# Substitutions in an antibody Fv against UPF0102 protein E2O35_02035

Target, UPF0102 protein E2O35_02035 from Pseudomonadota (possibly one domain of it): MSSTSVFKRFVPAIVGAEFEKNTERYLNKCGLRTVCRNYRCRGGEIDLVMADGEFIVFVEVRYRRDHRHGTPFESITRVKQKRIIRAASHFLAVNPDFAERPCRFDAVGVSYIDQRVQYDWITAAFST

Starting Fv, numbered sequentially along each chain: VH: DVQLKQSGPGLVQPSQSLSITCTVSGFELQFYNVHWVRQSPGKGLEWLGVIIIAYIIHYNAAFISRLTISKDNSKSQVFFKMNSLQANDTGIYYCGRYDFSTKTAYWGQGTSVTVSS VL: DIQMTQTTSSLSASLGDRVTISCRASQDISNYLNWYQQKPDGTVKLLIYYSSSLLSGVPSRFSGSGSGTDYSLTISNLEQEDIATYFCQQYYNSPRTFGGGTKLEIK

This is the structural model for those sequences.
């Protein structure tokens, strides 16, 4: 996939809600089942909560402004990690059906290359 | 096979600290919960807390002021530290894991703790 | 915190008897209740989860029932190996809390 241009390949027709919805569909095709969308609590949020077999998967959807071959997927900021962790903590505390499930945090990077969407799915993207 | 092996002191002086290490095998600690429970002759079983992914910890509020749970995923170890022990903290302390797929609870062998004056 | 009450601390029964152990929650726990068996040697085994779901390998003479705040464990046709202390535990809300236990003895 070619990637970089001097001009932004920004896809202005895609808003945040569309990124998440398209990522959900992509993950559904990969075999994950949606548990909930846009989980929020005081000081925390998670874009998608999914099930992957016995696992509960907390998914952060990231829009990538450009795509570069060989470039490592950028880490989720510490601030964002804390918000995701806070929401995951709340989710597990108030949902007993899921409280004993093994869990992980995934990230999905969404890029547009020549008006085609690309998903970079990283399982277990952080654990601290 | 899932195993939880506990180490730590069995006799503690009043006002001292209790430290227990729970070493786990047969599962990846980074993905699974580990619970702490104690049993005392007068109070039966008490849930003390759980450590889960990303070092999230949920404590029993009655113990939160003097209990610290932590872990090292790379060493497959969970650490339990409780301060300011008194005689009514005498009991057997367990680490445990719930296996969601088989609905089975796995316990460590227990750490018998006696708080003497 | 949700308080779990097992008002009977000790029960005596004869082999072959039907025994019922009660557990009451201080609020509705929507069937999020476990039953544990602790043998005299101290080992603890989960028997029933979600108020009535029997684990694989647990004898069918064990059953759980109840809803809302009131729950029961029933042992039909009591056997010698059933000598143990039985605990209920709610997992509806944090912290998870146990009942005080009911010690079952053979007459």
């Amino acid at each position: 996939m070619s990637s970089t241009s001097v001009f932004k390949r920004f896809v202005p027709a895609i808003v945040g809600a569309e990124f998440e919805k398209n990522t959900e569909r992509y993950l559904n095709k990969c075999g994950l089942r949606t548990v909930c969308r846009n989980y929020r609590c005081r000081g925390g949020e998670i874009d998608l909560v999914m099930a992957d077999g016995e696992f509960i998967v907390f998914v952060e959807v990231r829009y990538r402004r450009d795509h570069r071959h060989g470039t490592p997927f950028e880490s989720i900021t510490r601030v964002k990690q804390k918000r995701i962790i806070r929401a995951a903590s709340h989710f597990l505390a108030v949902n007993p059906d899921f409280a004993e499930r093994p869990c992980r945090f995934d990230a999905v990077g969404v890029s547009y290359i020549d008006q085609r969407v690309q998903y970079d799915w990283i399982t277990a993207a952080f654990s601290t | 096979d899932v195993q939880l092996k506990q180490s730590g002191p069995g006799l503690v002086q009043p006002s001292q600290s209790l430290s227990i290490t729970c070493t786990v095998s047969g599962f990846e600690l980074q993905f699974y919960n580990v619970h702490w429970v104690r049993q005392s002759p007068g109070k039966g079983l008490e849930w003390l807390g759980v450590i889960i992914i990303a070092y999230i910890i949920h404590y029993n509020a009655a113990f939160i002021s003097r209990l610290t749970i932590s872990k090292d995923n790379s060493k497959s170890q969970v650490f339990f530290k409780m301060n300011s022990l008194q005689a009514n903290d005498t009991g057997i302390y367990y680490c445990g894991r719930y296996d969601f797929s088989t609905k089975t609870a796995y316990w460590g062998q227990g750490t018998s703790v006696t708080v003497s004056s | 915190d949700i308080q779990m009450t097992q008002t009977t601390s000790s029960l005596s029964a004869s082999l072959g008897d039907r025994v019922t152990i009660s557990c009451r929650a201080s609020q509705d726990i929507s069937n999020y209740l476990n039953w544990y068996q602790q043998k005299p040697d101290g080992t603890v085994k989960l028997l029933i989860y979600y108020s009535s779901s029997l684990l694989s390998g647990v004898p069918s003479r064990f059953s759980g029932s109840g809803s809302g705040t009131d729950y029961s464990l029933t042992i039909s046709n009591l056997e010698q190996e059933d000598i143990a202390t039985y605990f209920c535990q709610q997992y509806y809300n944090s912290p998870r809390t146990f009942g005080g236990g009911t010690k079952l003895e053979i007459k």

None of these binders has been made or tested, so all structures and binding effects are predictions.

## Trial 1: heavy Phe31→Ile, heavy Ile52→Val, light Tyr32→Asn

With heavy Phe31→Ile, heavy Ile52→Val and light Tyr32→Asn, the predicted interface is far worse than that of the starting design, which remains the current lead.

In the lead, heavy Phe31 (CDR-H1) rests against target Phe55 and Arg104 and forms a backbone hydrogen bond with target Cys103. Heavy Ile52 (CDR-H2) grazes target Leu92. Light Tyr32 (CDR-L1) covers target Pro96 and Asp97, hydrogen-bonding to the latter. The variant cannot be placed reliably. Smaller side chains may leave gaps, but their individual effects cannot be separated.

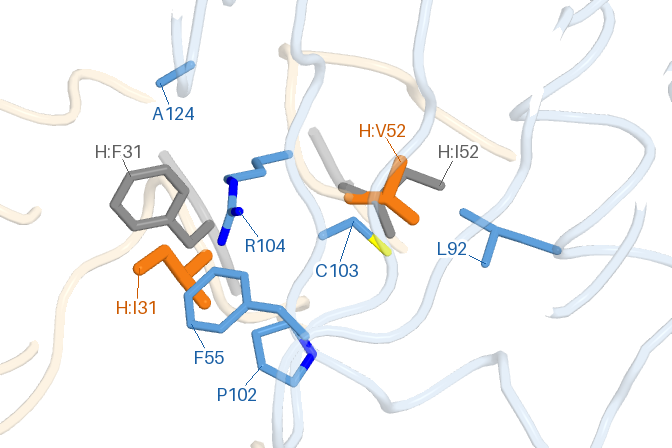
Heavy Phe31→Ile and Ile52→Val overlaid on the earlier pose, with old side chains gray, new ones orange, and target residues including Phe55, Leu92 and Arg104 blue. The close-ups each come from a single predicted structure, whose polar contacts are dashed; a bond that most other predictions lack is treated as absent in the text.

## Trial 2: heavy His58→Trp

With heavy His58→Trp, predicted binding holds about steady, and the lead is unchanged.

This CDR-H2 histidine hydrogen-bonds to target Ser89 and touches target Ala93. Tryptophan gives up the bond and lies across target Leu92 and Ala93, while light Tyr91 loses contact with target Pro96. Added nonpolar contact may roughly offset the losses.

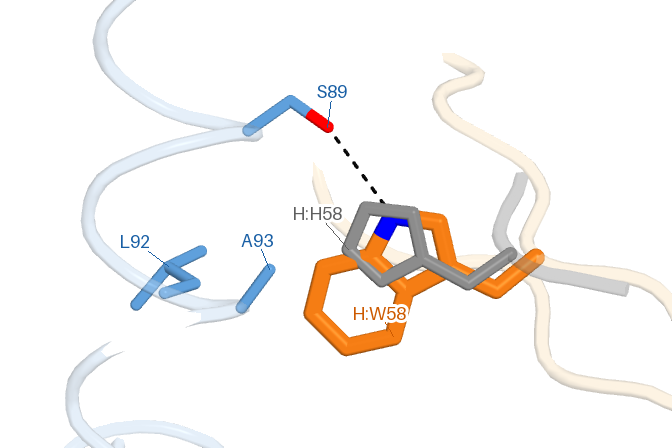
Heavy His58→Trp beside target Ser89, Leu92 and Ala93.

## Trial 3: heavy Tyr55→Phe, heavy Tyr98→Gly, light Tyr32→Leu

The variant carrying heavy Tyr55→Phe, heavy Tyr98→Gly and light Tyr32→Leu has far lower predicted affinity than the current lead and is dropped.

Previously, heavy Tyr55 (CDR-H2) meets target Thr128, heavy Tyr98 (CDR-H3) meets target Glu100, and light Tyr32 bonds to target Asp97. No dependable pose emerges for the variant. Leucine cannot supply that hydrogen bond and glycine may loosen CDR-H3, but neither explanation is isolated here.

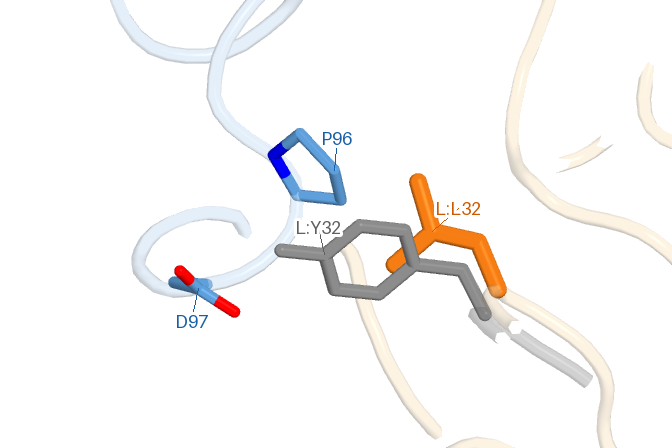
Light Tyr32→Leu overlaid on the earlier pose, beside target Pro96 and Asp97.

## Trial 4: heavy Tyr32→Phe, heavy Ala54→Phe, light Arg96→Ile

In the mutant with heavy Tyr32→Phe, heavy Ala54→Phe and light Arg96→Ile, modelled binding is greatly diminished. The lead stands.

In the lead, heavy Tyr32 (CDR-H1) hydrogen-bonds to target Glu54 and contacts target Pro102. Heavy Ala54 (CDR-H2) sits against target Ile85 and Phe105, and light Arg96 (CDR-L3) forms a salt bridge with target Glu100. The mutant's position is uncertain. The missing hydroxyl, the missing charge or crowding at the alanine site could each contribute.

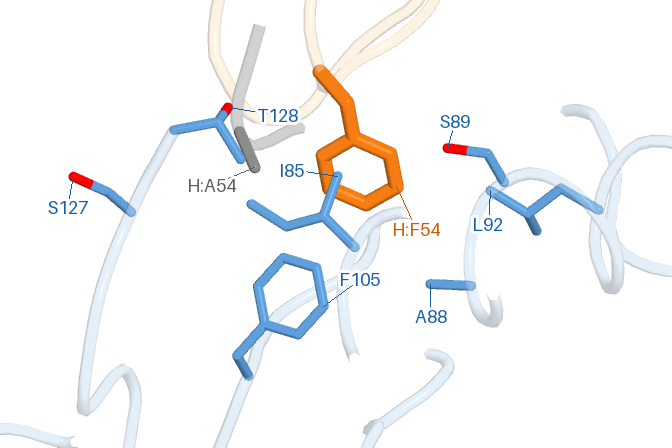
Heavy Ala54→Phe with target residues including Ile85, Ala88, Leu92 and Phe105.

## Trial 5: heavy Tyr55→Phe, light Tyr92→Lys

Per the model, heavy Tyr55→Phe together with light Tyr92→Lys probably boosts affinity for the target. Both enter the current lead.

Heavy Phe55 rests on target Thr128 as tyrosine does, suggesting that the hydroxyl is dispensable. Light residue 92 (CDR-L3) only brushes target Pro96, before and after. These contacts do not explain the gain, and neither substitution can be credited alone.

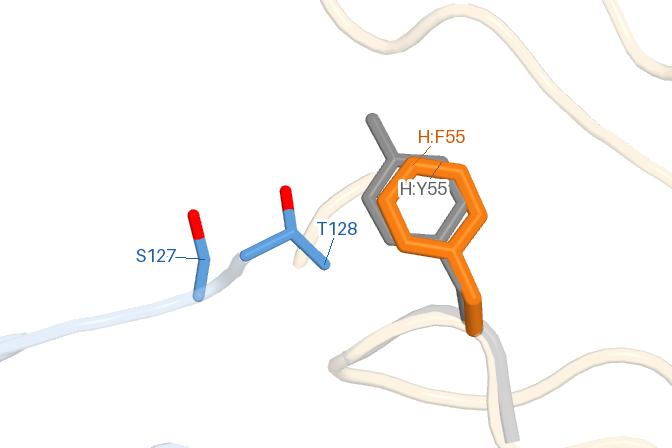
Heavy Tyr55→Phe beside target Ser127 and Thr128.

## Trial 6: light Tyr32→Ser

Following light Tyr32→Ser, the complex shows severely impaired predicted binding, so tyrosine stays.

The tyrosine ring lies over target Pro96 and Asp97 and hydrogen-bonds to the aspartate. With serine, the Fv finds no convincing placement. Serine retains a hydroxyl but probably lacks the necessary reach and surface. Losing this tyrosine may also contribute to the outcomes of trials 1 and 3.

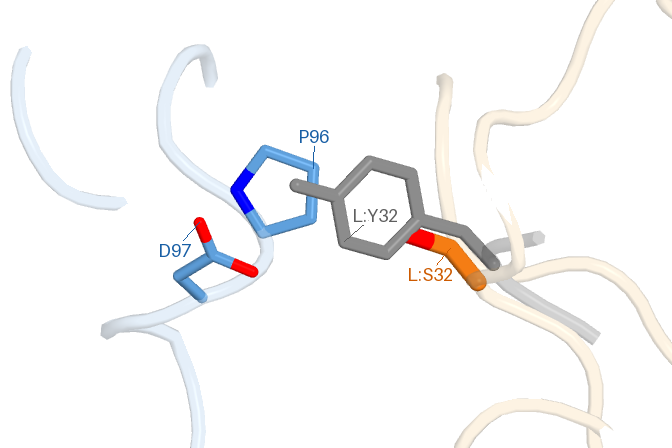
Light Tyr32→Ser overlaid on the earlier pose, beside target Pro96 and Asp97.

## Trial 7: heavy Tyr98→Ser

For heavy Tyr98→Ser, the computed interface is likely better than that of the current lead, and serine is carried forward.

Both residues touch target Glu100, but nearby contacts shift. Heavy Phe100 leaves target Arg101 and gains a backbone hydrogen bond with target Glu100. Heavy Ser101 trades its hydrogen bond to target Glu54 for packing against that residue and target Arg101. Heavy His58 loses a bond to the backbone of target Ser89. Removing the bulky ring may let CDR-H3 settle more comfortably.

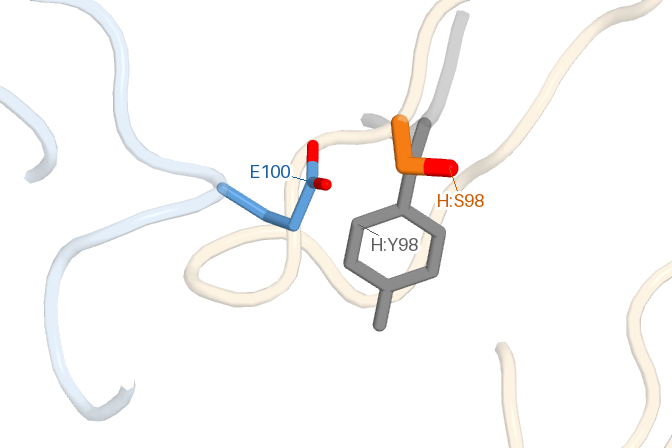
Heavy Tyr98→Ser beside target Glu100.

## Trial 8: heavy Ile56→Gln

With heavy Ile56→Gln, predicted binding weakens, and isoleucine is retained.

Either side chain at this CDR-H2 position contacts Ile85 and Ser89 on a target helix. The variant even adds a hydrogen bond from heavy Gln30 to target Ser127, and brings heavy Ile52 and Ile53 against target Ser89 and Leu92, respectively. Contacts alone do not explain the decline, though a polar amide may suit target Ile85 poorly.

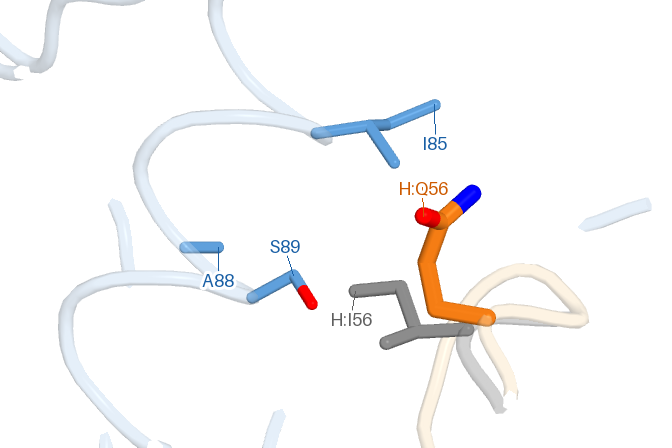
Heavy Ile56→Gln beside target Ile85, Ala88 and Ser89.

## Trial 9: heavy Ser98→Asn

The heavy Ser98→Asn variant has a predicted affinity similar to that of the current lead and is not adopted.

Asparagine touches target Glu100 as serine does, while heavy Tyr32 loses its hydrogen bond to target Glu54. The position appears to accept either compact polar residue.

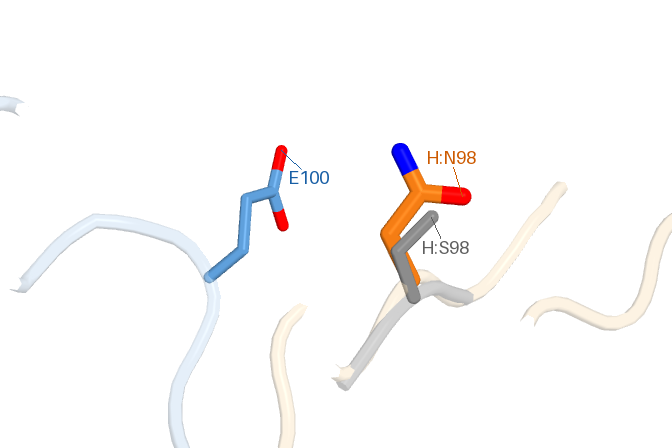
Heavy Ser98→Asn beside target Glu100.

## Trial 10: heavy Ile53→Val, heavy Ile56→Trp

In the mutant with heavy Ile53→Val and Ile56→Trp, computed binding is diminished. Neither is kept.

Within CDR-H2, valine maintains the contacts with target Cys103 and Phe105, and tryptophan those with target Ile85 and Ser89. Heavy Ile52 gains contact with target Ser89, but heavy His58 loses its hold on target Ser89 and Ala93, and heavy Tyr32 its bond to target Glu54. The large indole may displace its neighbours, although valine could share responsibility.

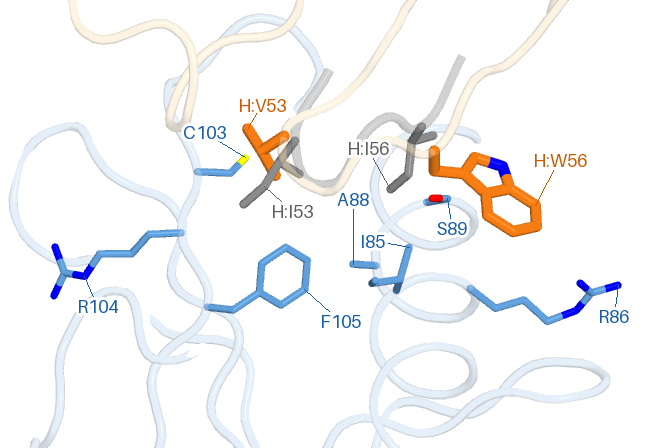
Heavy Ile53→Val and Ile56→Trp with target residues including Ile85, Ser89, Cys103 and Phe105.

## Trial 11: heavy Phe31→Tyr, heavy Thr102→Lys

Per the model, heavy Phe31→Tyr with heavy Thr102→Lys probably lowers affinity, leaving the lead unchanged.

In CDR-H3, lysine turns threonine's marginal contact with target Glu54 into packing and a salt bridge. However, heavy Tyr32 loses its bond to that glutamate. Heavy Tyr31 keeps target Phe55 but loses target Arg104, Ala124 and the backbone bond to Cys103. The new charge pair may come at the expense of CDR-H1's fit.

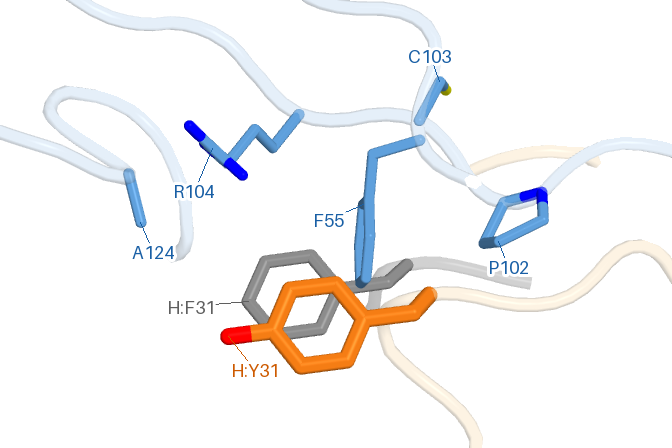
Heavy Phe31→Tyr beside target Phe55, Cys103, Arg104 and Ala124.

## Trial 12: heavy Tyr32→Arg, heavy Ile53→Ser, heavy His58→Asn

Following heavy Tyr32→Arg, Ile53→Ser and His58→Asn, the complex shows impaired predicted binding, and the set is discarded.

Arginine forms a salt bridge with target Glu54 but leaves target Pro102. Serine loses isoleucine's contacts with target Cys103 and Phe105. Asparagine keeps the bond to target Ser89 without reaching target Ala93.

Heavy Phe31 also loses its backbone bond, and heavy Ala54 parts from target Ile85 and Phe105, which now meet heavy Phe55 and Ile56, respectively. The polar contacts seem unable to make up for the disturbed nonpolar packing.

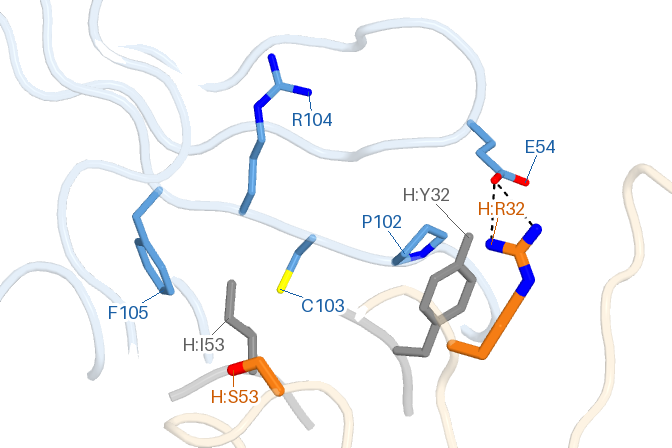
Heavy Ile53→Ser and Tyr32→Arg beside target Glu54, Pro102, Cys103 and Phe105.

## Trial 13: heavy Ser101→Glu, light Tyr32→Trp

For heavy Ser101→Glu with light Tyr32→Trp, the modelled interface is likely far worse than that of the current lead. Both are rejected.

In the lead, heavy Ser101 (CDR-H3) touches target Glu54 and Arg101, while light Tyr32 engages target Pro96 and Asp97. The variant yields no trustworthy arrangement. The new glutamate could repel target Glu54, and tryptophan may not reproduce tyrosine's hydrogen-bond geometry.

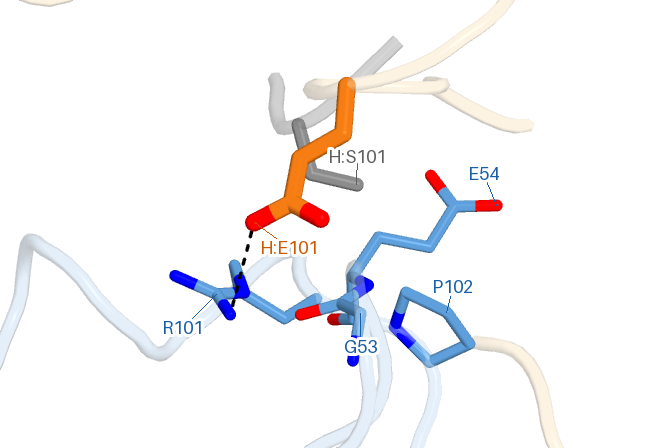
Heavy Ser101→Glu beside target Gly53, Glu54, Arg101 and Pro102.

## Trial 14: heavy Phe31→Tyr

With heavy Phe31→Tyr alone, predicted binding holds roughly steady, and phenylalanine stays.

Tyrosine preserves the packing against target Phe55, Arg104 and Ala124 and the backbone bond to target Cys103. The decline in trial 11 therefore probably stems from heavy Thr102→Lys, alone or in combination.

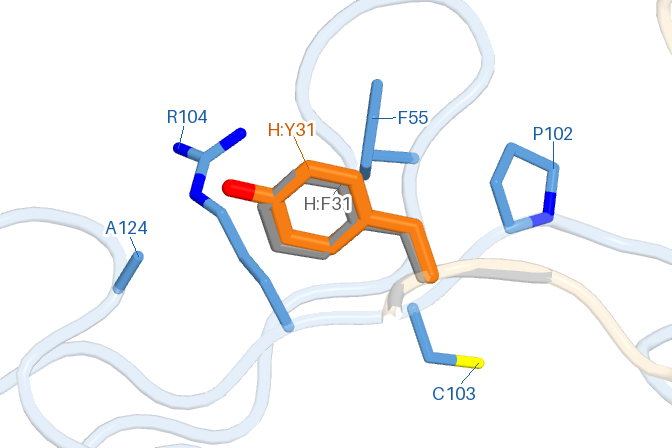
Heavy Phe31→Tyr with target Phe55, Pro102, Cys103, Arg104 and Ala124.

## Trial 15: heavy Ile56→Val

The heavy Ile56→Val variant has lower predicted affinity than the current lead and is set aside.

Valine, one carbon smaller, still touches target Ser89 but no longer reaches target Ile85. Heavy Tyr32 loses its bond to target Glu54 and heavy His58 its contact with target Ala93, although heavy Gln30 gains a bond to target Ser127. Taken with the glutamine and tryptophan variants, this suggests that both size and nonpolar character matter here.

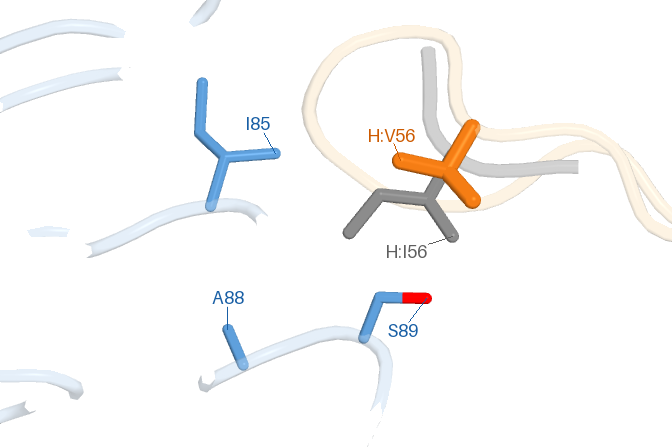
Heavy Ile56→Val beside target Ile85, Ala88 and Ser89.

## Trial 16: heavy Asn33→Pro, heavy Ser98→Asn, light Ser94→Ala

In the mutant with heavy Asn33→Pro, heavy Ser98→Asn and light Ser94→Ala, predicted binding is enhanced. It becomes the current lead.

In CDR-H1, proline exchanges asparagine's hydrogen bond to the backbone of target Ala99 for packing against target Glu100. Heavy Asn98 keeps serine's contact with that glutamate and adds a hydrogen bond. Light residue 94 (CDR-L3) makes no lasting target contact in either form. Heavy Ser101 regains its bond to target Glu54 in place of packing on target Glu54 and Arg101, and heavy Phe100 loses its backbone bond.

Since heavy Ser98→Asn alone is neutral in trial 9, the gain seems to require at least one accompanying substitution, perhaps proline reshaping the space around target Glu100.

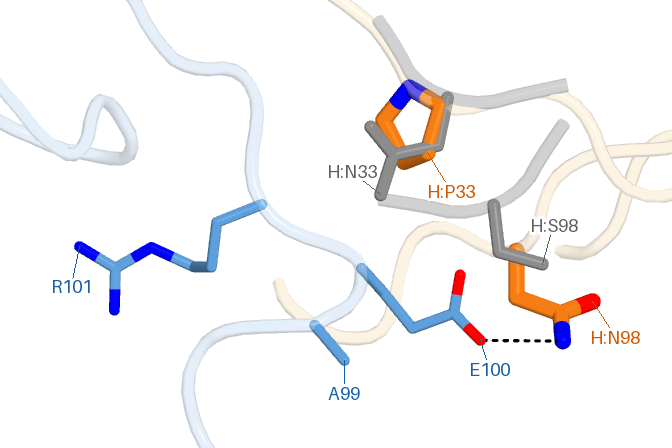
Heavy Asn33→Pro and Ser98→Asn beside target Ala99, Glu100 and Arg101.

## The resulting design

The best design overall comes from trial 16: VH: DVQLKQSGPGLVQPSQSLSITCTVSGFELQFYPVHWVRQSPGKGLEWLGVIIIAFIIHYNAAFISRLTISKDNSKSQVFFKMNSLQANDTGIYYCGRNDFSTKTAYWGQGTSVTVSS VL: DIQMTQTTSSLSASLGDRVTISCRASQDISNYLNWYQQKPDGTVKLLIYYSSSLLSGVPSRFSGSGSGTDYSLTISNLEQEDIATYFCQQYKNAPRTFGGGTKLEIK

Relative to the start, it carries heavy Asn33→Pro, Tyr55→Phe and Tyr98→Asn, plus light Tyr92→Lys and Ser94→Ala. Its predicted binding is far better, and its interface is modelled with confidence.

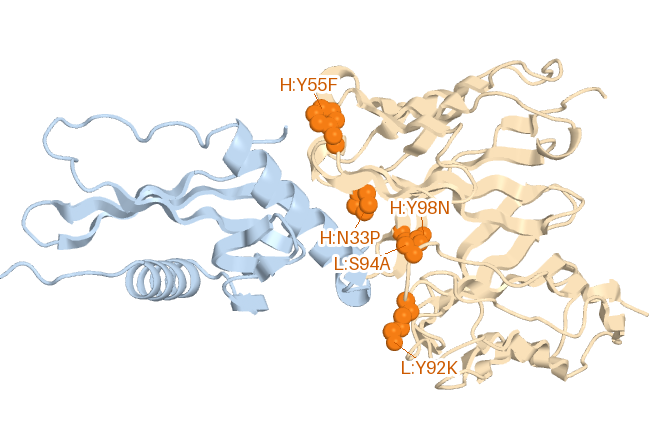
The whole final complex, with the target pale blue, the binder pale orange, and side chains that differ from the start as orange spheres.

## What this target wants from a binder

Along the target's strands and helix, the predictions favor closely fitted nonpolar side chains. These include phenylalanine or tyrosine at heavy 31 against target Phe55 and Arg104, and isoleucine at heavy 56 against target Ile85. Heavy Ile53 and Ala54 cover target Phe105, though they are varied only in combinations. Heavy 58 tolerates histidine or tryptophan.

Around target Glu100, the favored arrangement combines a compact polar residue at heavy 98 with heavy Pro33, a hydrogen bond from heavy His35 and a salt bridge from light Arg96. Target Glu54 takes neutral hydrogen-bond donors, heavy Tyr32 and Ser101. Target Pro96 and Asp97 call for light Tyr32, as every variant lacking it fares far worse.

The predictions argue against replacing that tyrosine, shortening heavy Ile56 or making it polar, and keeping a bulky ring at heavy 98. On evidence from combined substitutions only, they also discourage adding charges near target Glu54, where even a new salt bridge accompanies weaker predicted binding when surrounding packing is lost.